Side-chain preferences of an antibody against a plant U-box domain

The starting design is an antibody Fv modelled against the U-box domain of putative U-box domain-containing protein 53 from Arabidopsis thaliana. Its heavy chain lies across target loops and an adjoining helix, while its light chain reaches toward the domain's amino terminus.

Target sequence: QPPSHFFCPLLKDVMKEPCIAADGYTYDRRAIEEWMENHRTSPVTNSPLQNVNLLPNHTLYAAIVEWRNRNQ

Starting design: VH: QVQLVQSGAEVKKPGSSVKVSCKASGGLSNYYRYSWVRQAPGQGLEYLGYIILLARHINYNEKFKGRVTITADKSTSTAYMELSSLRSEDTAVYYCARFDIVPGAPDYDVDVWGQGTMVTVSS VL: DVVMTQSPLSLPVTLGQPASISCRSSQSLLDSNGDNDLNWFQQRPGQSPRRLIYKASNRASGVPDRFSGSGSGTDFTLKISRVEAEDVGVYYCMQDVYTPDTFGQGTKLEIK

Structure prediction before any mutation:
Amino acid sequence: QPPSHFFCPLLKDVMKEPCIAADGYTYDRRAIEEWMENHRTSPVTNSPLQNVNLLPNHTLYAAIVEWRNRNQ
Amino acid sequence: QVQLVQSGAEVKKPGSSVKVSCKASGGLSNYYRYSWVRQAPGQGLEYLGYIILLARHINYNEKFKGRVTITADKSTSTAYMELSSLRSEDTAVYYCARFDIVPGAPDYDVDVWGQGTMVTVSS
Amino acid sequence: DVVMTQSPLSLPVTLGQPASISCRSSQSLLDSNGDNDLNWFQQRPGQSPRRLIYKASNRASGVPDRFSGSGSGTDFTLKISRVEAEDVGVYYCMQDVYTPDTFGQGTKLEIK
């Protein structure tokens, strides 16, 4: 089983493209982008998001890829 | 209030397929997970998979190895689960259930279940 | 898959007495948000399941306060402070931290 922090808070599944939102949480990019089309709040805390920028989580991405390669 | 209404009971032969429908009275929402769970007679609950309309995300229980197909049609407010290559051990009541996916949502605690669809596989 | 183990599997209880059901997971249910995502469901005879407890200890809306959940990590407990006739049914713990979702075997509560 992968570590729980590989899982998207919205999709409840291992992320394909982990991205950090303004709330400091990491989501799968497709899920959080679609969320922000209609919302300006954190999906986790329900607090306002300061901005809609997303930062790739390269370290988590690398960890997820390493986990997948180990479990082929 | 939102209700999930499932299609009626089915009797099927081994090797055939069944497609169970689950109509949501308030429509399908992008921010809910529509899960499928089955229960063989006298047995516990077993997860089959779910669909989330947000990002069009689908997850399947690997136990079923491609025998399960989950779809949704927002225009008819209906989710579907199709199980192929039926075997006698697939005899069960099949439930659809709806859960809010948003951890911070005020209705995160709310679950809605369909009434269940009995599928009997016998020769 | 995360294995969920309930005990006991059969629980005869005298009306008005407490009941306790244990659930153990094969790995920690602590998610990335800091929540223990352990759910308890009740299935009354002939009915669909309904959720009683989410995030290990929170009662769902409309659930009587005689139901309580506790625990963290891998060990969780559902308690009924005073069993009533309407509590007859099968109780399931369930985790949705990891895919696939997995349920315990169920605990059948009966009035003796």

Binder residues carry H: or L: for the heavy or light chain, and unprefixed residues belong to the target. Numbering is sequential along each chain. Structures and binding outcomes alike are computational predictions, and none has been measured.

Initially, CDR-H2 covers Leu10, Leu11 and Asp13 and meets the helix at Arg30 and Glu34. CDR-H1 rests against Trp35 and His39, and CDR-H3 reaches Pro43 and Val44. The light chain contacts Ser4 and Phe7, while L:Asp37 and L:Asp96 form salt bridges with Lys12. Each design is compared with its parent sequence, the best found up to that point.

Changing H:Val102 to Leu makes the design rank far worse. Valine sits against both Trp35 and Pro43, whereas leucine keeps only Trp35, and its neighbours H:Ile101 and H:Pro103 lose Leu10 and Val44, respectively. The longer side chain probably displaces a closely fitted CDR-H3.

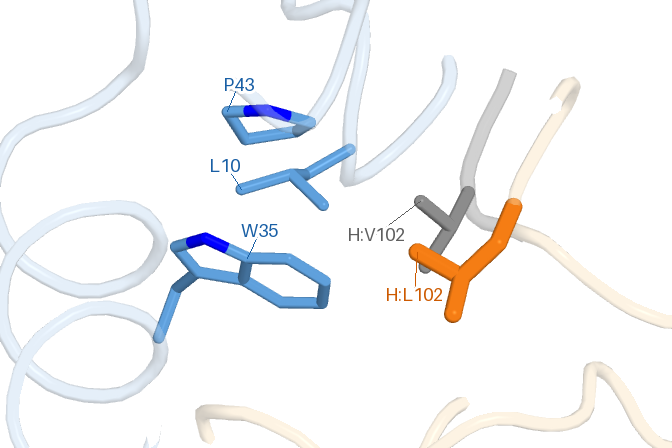
H:Val102 to Leu beside Leu10, Trp35 and Pro43, with the old side chain gray, the new one orange and target residues blue. These views use one predicted model apiece and draw its polar contacts as dashes; the discussion ignores those that don't recur across predictions.

A design combining H:Leu53 to Asp, L:Val97 to Trp and L:Tyr98 to Ile ranks far worse. In the parent sequence, the leucine and valine only graze the target, while the tyrosine lies against Ser4 and Phe7. The edited binder cannot be placed reliably, and no single edit can be blamed.

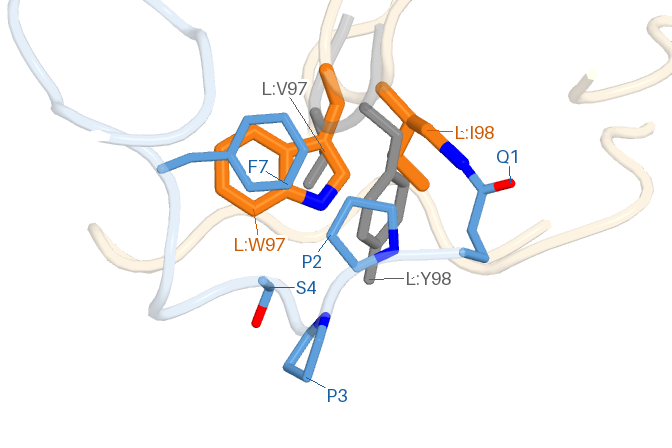
L:Tyr98 to Ile and L:Val97 to Trp, with Gln1 through Ser4 and Phe7.

With H:Tyr50 to Asn, the ranking is about the same. Tyrosine hydrogen bonds to the backbone of Leu11 and Lys12, while the shorter asparagine makes no lasting contact. H:Asn59 switches from Asp13 to the Leu11 backbone, which may compensate in part. The edit is not kept.

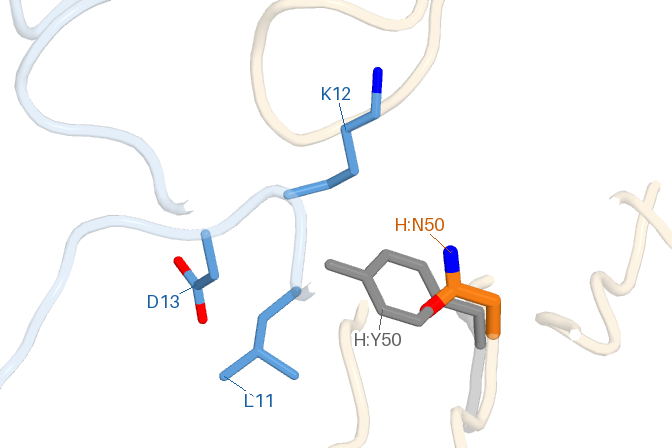
H:Tyr50 to Asn near Leu11, Lys12 and Asp13.

The H:Ala55 to Gly design ranks far worse. Alanine rests against Arg30, and its backbone hydrogen bonds to Arg30 and Glu34; with glycine, the pose is uncertain. Added backbone freedom may unsettle this part of CDR-H2.

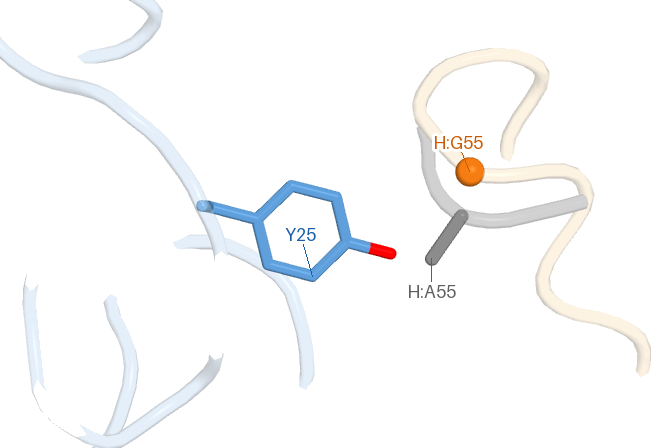
H:Ala55 to Gly, with the old binder laid onto the new pose and Tyr25 drawn.

Editing L:Asn33 to Phe leaves the ranking essentially unchanged. The ring extends this CDR-L1 contact from Val44 to Pro9 and Tyr25, but the salt bridge from L:Asp96 to Lys12 disappears amid other shifts. Gains and losses may cancel, and the parent sequence stands.

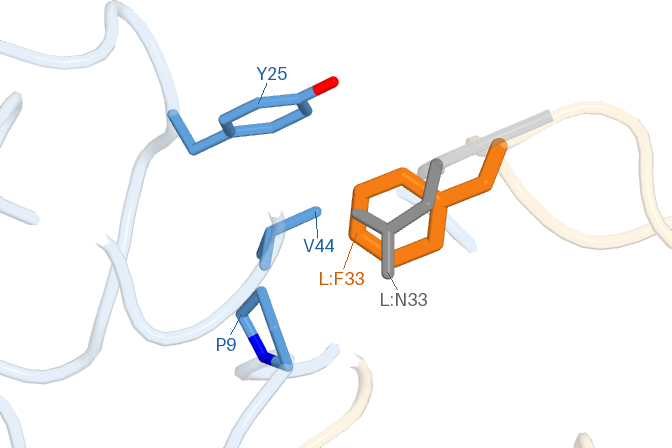
L:Asn33 to Phe beside Pro9, Tyr25 and Val44.

H:Leu53 to Asn ranks about level with the parent sequence and is not retained. Either side chain only brushes Glu34, so the change in polarity seems to have little interface to act on.

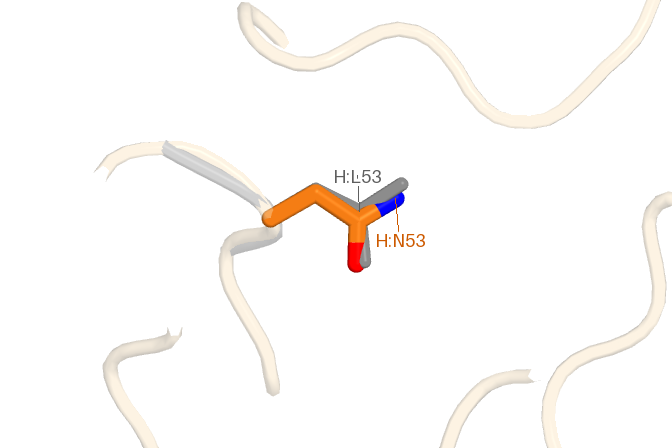
H:Leu53 to Asn, with no target residue close enough to be drawn.

When H:Ile101 changes to Pro, the design ranks far worse. Isoleucine makes a hydrophobic contact with Leu10 that proline does not sustain, and the adjacent H:Val102 leaves Trp35 and Pro43. Proline's constrained backbone plausibly reshapes CDR-H3 beyond the edited position.

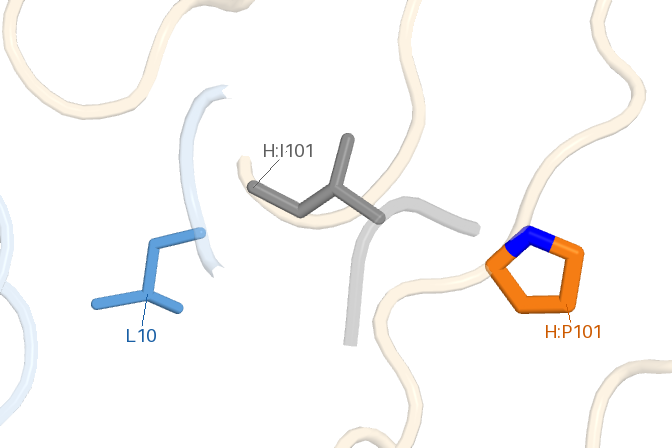
H:Ile101 to Pro, shown with Leu10.

The edit H:Tyr108 to Trp ranks worse. Tyrosine hydrogen bonds to Lys12, whereas tryptophan, lacking the hydroxyl, hardly meets it. H:Arg33 also comes near Lys12, so repulsion between positive charges may add to the cost.

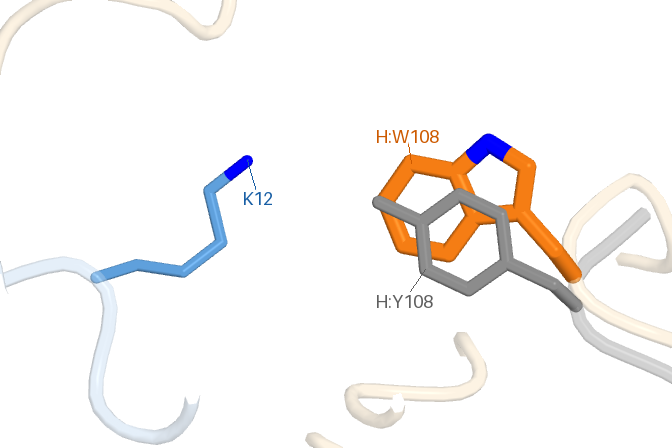
H:Tyr108 to Trp, shown with Lys12.

L:Tyr98 to Phe ranks better and enters the parent sequence. Both rings lie against Ser4 and Phe7 from CDR-L3. The hydroxyl appears dispensable, although the unchanged contacts do not explain why removing it helps.

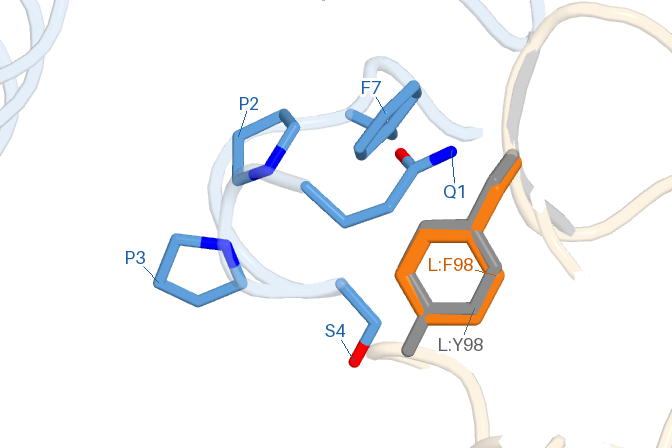
L:Tyr98 to Phe alongside Gln1 through Ser4 and Phe7.

Taking the new L:Phe98 to Thr gives a design that ranks worse. Threonine retains Phe7 but loses Ser4, and elsewhere the hydrogen bonds from H:Asn30 to Glu34 and H:Tyr108 to Lys12 lapse. A small branched side chain probably cannot span the surface that the ring covers.

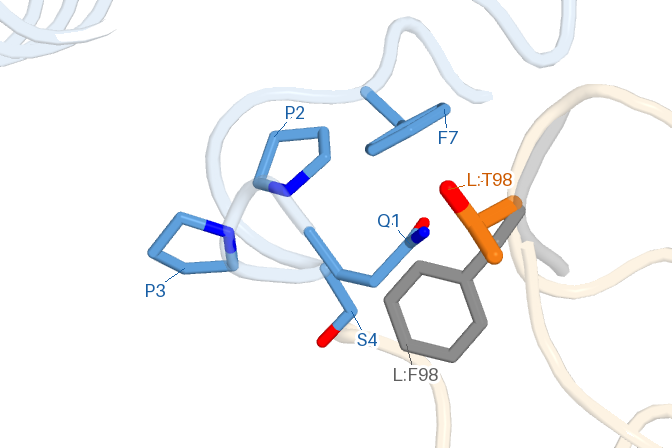
L:Phe98 to Thr alongside Gln1 through Ser4 and Phe7.

With H:His57 to Tyr, the design ranks far worse. In this parent sequence, histidine lies against Leu11 and Asp13 and hydrogen bonds to both Asp13 and Arg30. Tyrosine preserves the Leu11 and Asp13 interactions but merely leans on Arg30, which also loses its bond to the H:Ala55 backbone. The compact imidazole, able to donate and accept hydrogen bonds, seems better suited to this junction.

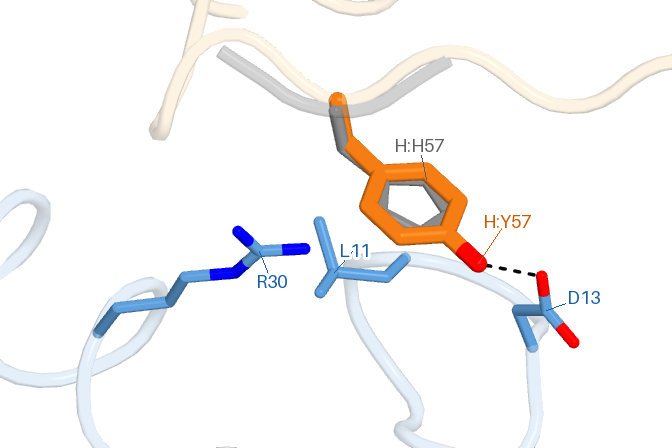
H:His57 to Tyr among Leu11, Asp13 and Arg30.

The H:Gly104 to Ile design ranks worse. Isoleucine gains contact with Val44 and Asn46, but glycine's backbone hydrogen bond to the Pro43 backbone is lost, and H:Pro103 leaves Pro9 and Val44. The bulky side chain may hold the loop away from its former seat.

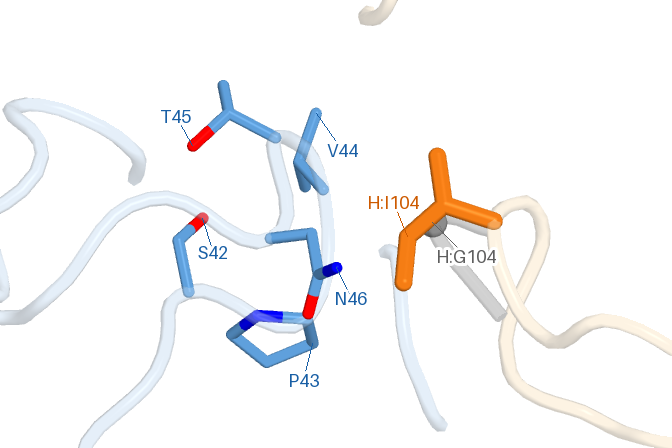
H:Gly104 to Ile beside the target loop from Ser42 to Asn46.

Changing H:Ala55 to Glu makes the ranking far worse. Alanine fits against Arg30 and Ala31 while its backbone bonds to the helix, but the glutamate design has no dependable pose. A long charged side chain may be hard to accommodate here, though there are no reliable contacts to confirm this.

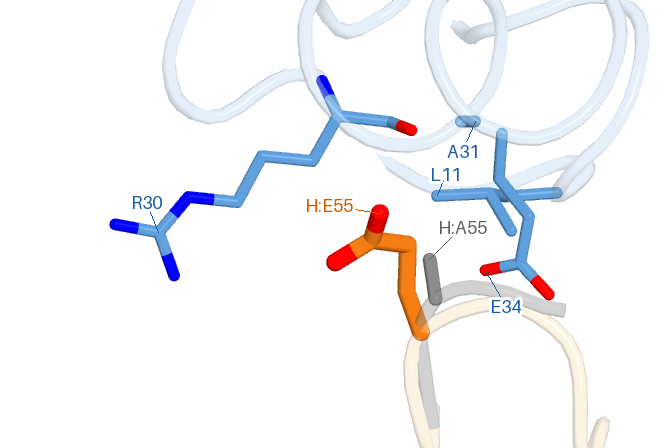
H:Ala55 to Glu, with Leu11, Arg30, Ala31 and Glu34.

The design carrying H:Asn30 to Arg ranks better and becomes the parent sequence. Asparagine offers Glu34 a hydrogen bond from CDR-H1, whereas arginine lies along Glu34 and forms salt bridges with it and Glu37. A long, positive side chain appears to complement this acidic patch.

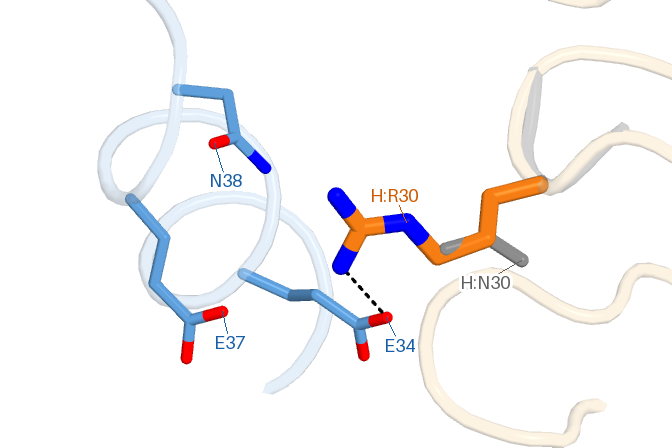
H:Asn30 to Arg near Glu34, Glu37 and Asn38.

Together, L:Asp31 to Ser, L:Asn33 to Phe and L:Val97 to Leu rank worse. Serine, like aspartate, only skims Ser4; phenylalanine again adds Pro9 and Tyr25; and leucine settles more fully against Ser4. Meanwhile, H:Tyr50 loses its bond to the Lys12 backbone and H:Pro103 leaves Pro9. Phenylalanine alone is neutral in an earlier parent sequence, but the cost here cannot be assigned to one edit.

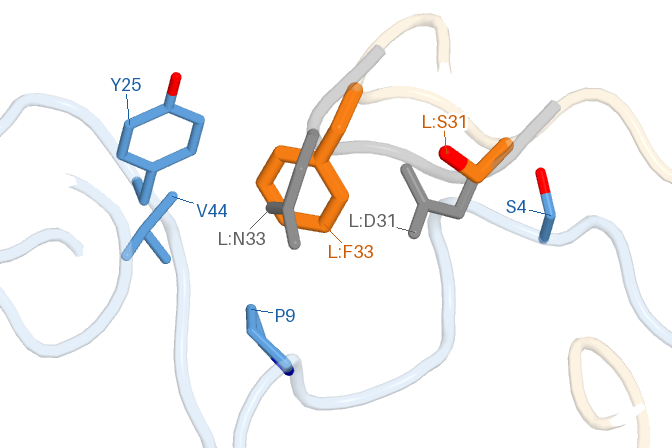
L:Asn33 to Phe and L:Asp31 to Ser, with Ser4, Pro9, Tyr25 and Val44.

Combining H:Gly104 to Ala, L:Asn33 to Ile and L:Thr99 to Pro gives a design that ranks better, and all three edits are carried forward. Alanine adds contact with Val44, Thr45 and Asn46 and, unlike isoleucine at that position, keeps the backbone bond to Pro43. L:Ile33 reaches beyond Val44 to Pro9 and Tyr25, while L:Pro99 keeps threonine's contact with Phe7 and gives up Asp13. Broader nonpolar packing may explain the gain, but the individual contributions are unresolved.

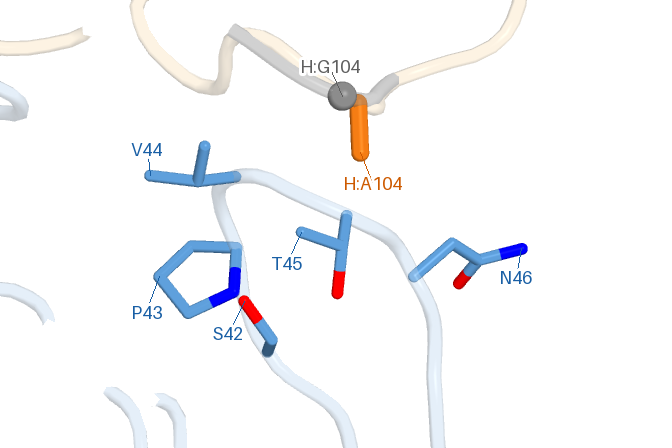
H:Gly104 to Ala beside the target loop from Ser42 to Asn46.

H:Tyr31 to Met ranks worse than this new parent sequence. Tyrosine covers Trp35 and His39, while methionine reaches only Trp35. A flexible chain is apparently a poor substitute for a flat ring against these aromatic residues.

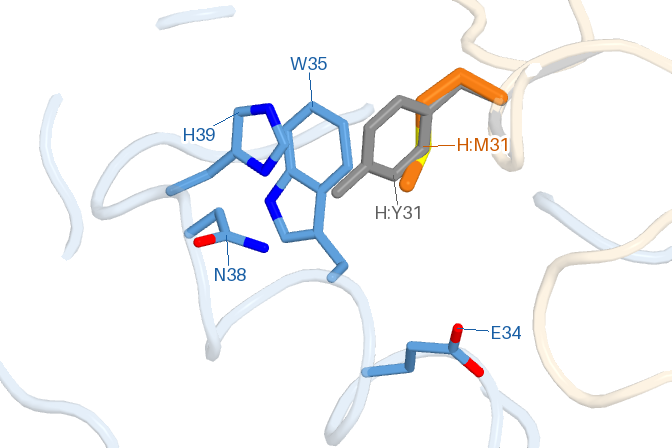
H:Tyr31 to Met near Glu34, Trp35, Asn38 and His39.

Editing H:His57 to Phe yields a worse ranking. Phenylalanine still rests on Leu11 and Asp13 but cannot make histidine's hydrogen bonds to Asp13 and Arg30. As with tyrosine, the H:Ala55 backbone also loses Arg30, suggesting that ring packing alone is insufficient here.

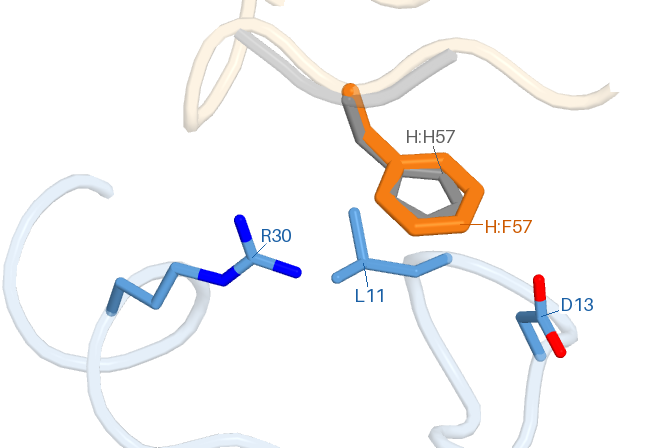
H:His57 to Phe among Leu11, Asp13 and Arg30.

The H:Ala55 to Asp design ranks about the same and is not adopted. Aspartate stays against Arg30 but loses alanine's Leu11 contact and backbone hydrogen bonds, and it approaches the similarly charged Asp28. These contacts do not explain the tolerance. Although the parent sequences differ, the result cautions against blaming the glutamate outcome on charge alone.

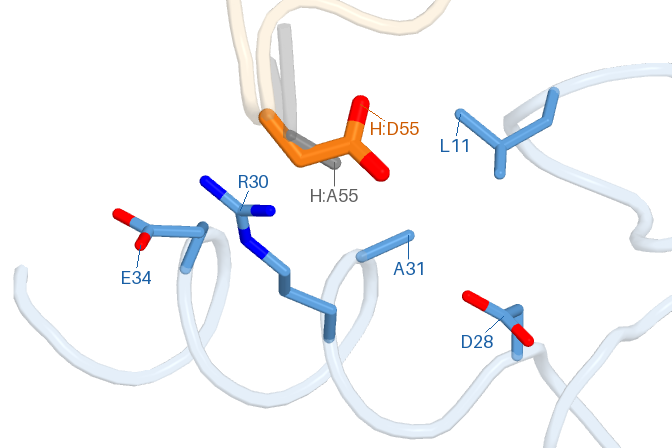
H:Ala55 to Asp, with Leu11, Asp28, Arg30, Ala31 and Glu34.

The best design overall carries H:Asn30 to Arg, H:Gly104 to Ala, L:Asn33 to Ile, L:Tyr98 to Phe and L:Thr99 to Pro. It ranks far better than the starting design, and its interface is predicted with confidence.

Final design: VH: QVQLVQSGAEVKKPGSSVKVSCKASGGLSRYYRYSWVRQAPGQGLEYLGYIILLARHINYNEKFKGRVTITADKSTSTAYMELSSLRSEDTAVYYCARFDIVPAAPDYDVDVWGQGTMVTVSS VL: DVVMTQSPLSLPVTLGQPASISCRSSQSLLDSIGDNDLNWFQQRPGQSPRRLIYKASNRASGVPDRFSGSGSGTDFTLKISRVEAEDVGVYYCMQDVFPPDTFGQGTKLEIK

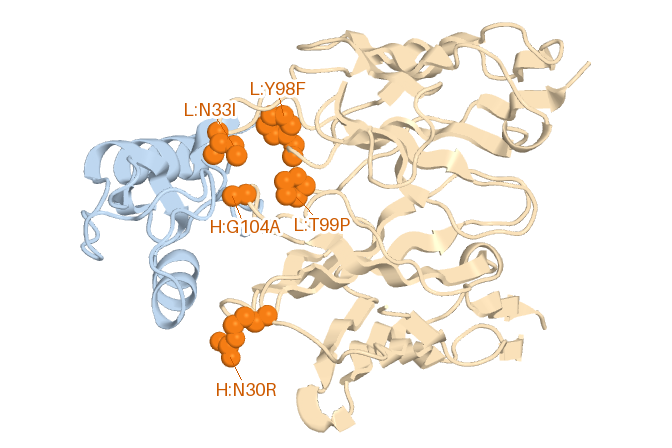
The whole final complex, with the target pale blue, the binder pale orange and side chains that differ from the start as orange spheres.

Along the target's helix, the predictions favor a long positive side chain at H:30, whose salt bridge to Glu34 persists in the final design, and an aromatic ring at H:31 against Trp35 and His39. They favor histidine at H:57 to link Asp13 and Arg30, with alanine at H:55, where aspartate is also tolerated. In CDR-H3, the preferred residues are the branched, hydrophobic H:Ile101 on Leu10 and H:Val102 on Trp35 and Pro43, a small residue at H:104 that preserves the backbone bond to Pro43, and tyrosine over tryptophan at H:108.

On the light chain, the predictions favor phenylalanine at L:98 against Ser4 and Phe7. L:Ile33 and L:Pro99 are supported only in combination with H:Ala104, and the aspartates paired with Lys12 remain untested. Asparagine is tolerated at H:50 and H:53. The modelled outcomes argue against proline at H:101, extra bulk at H:102, a large side chain at H:104, glycine or glutamate at H:55, tyrosine or phenylalanine at H:57, and loss of the ring at H:31 or L:98.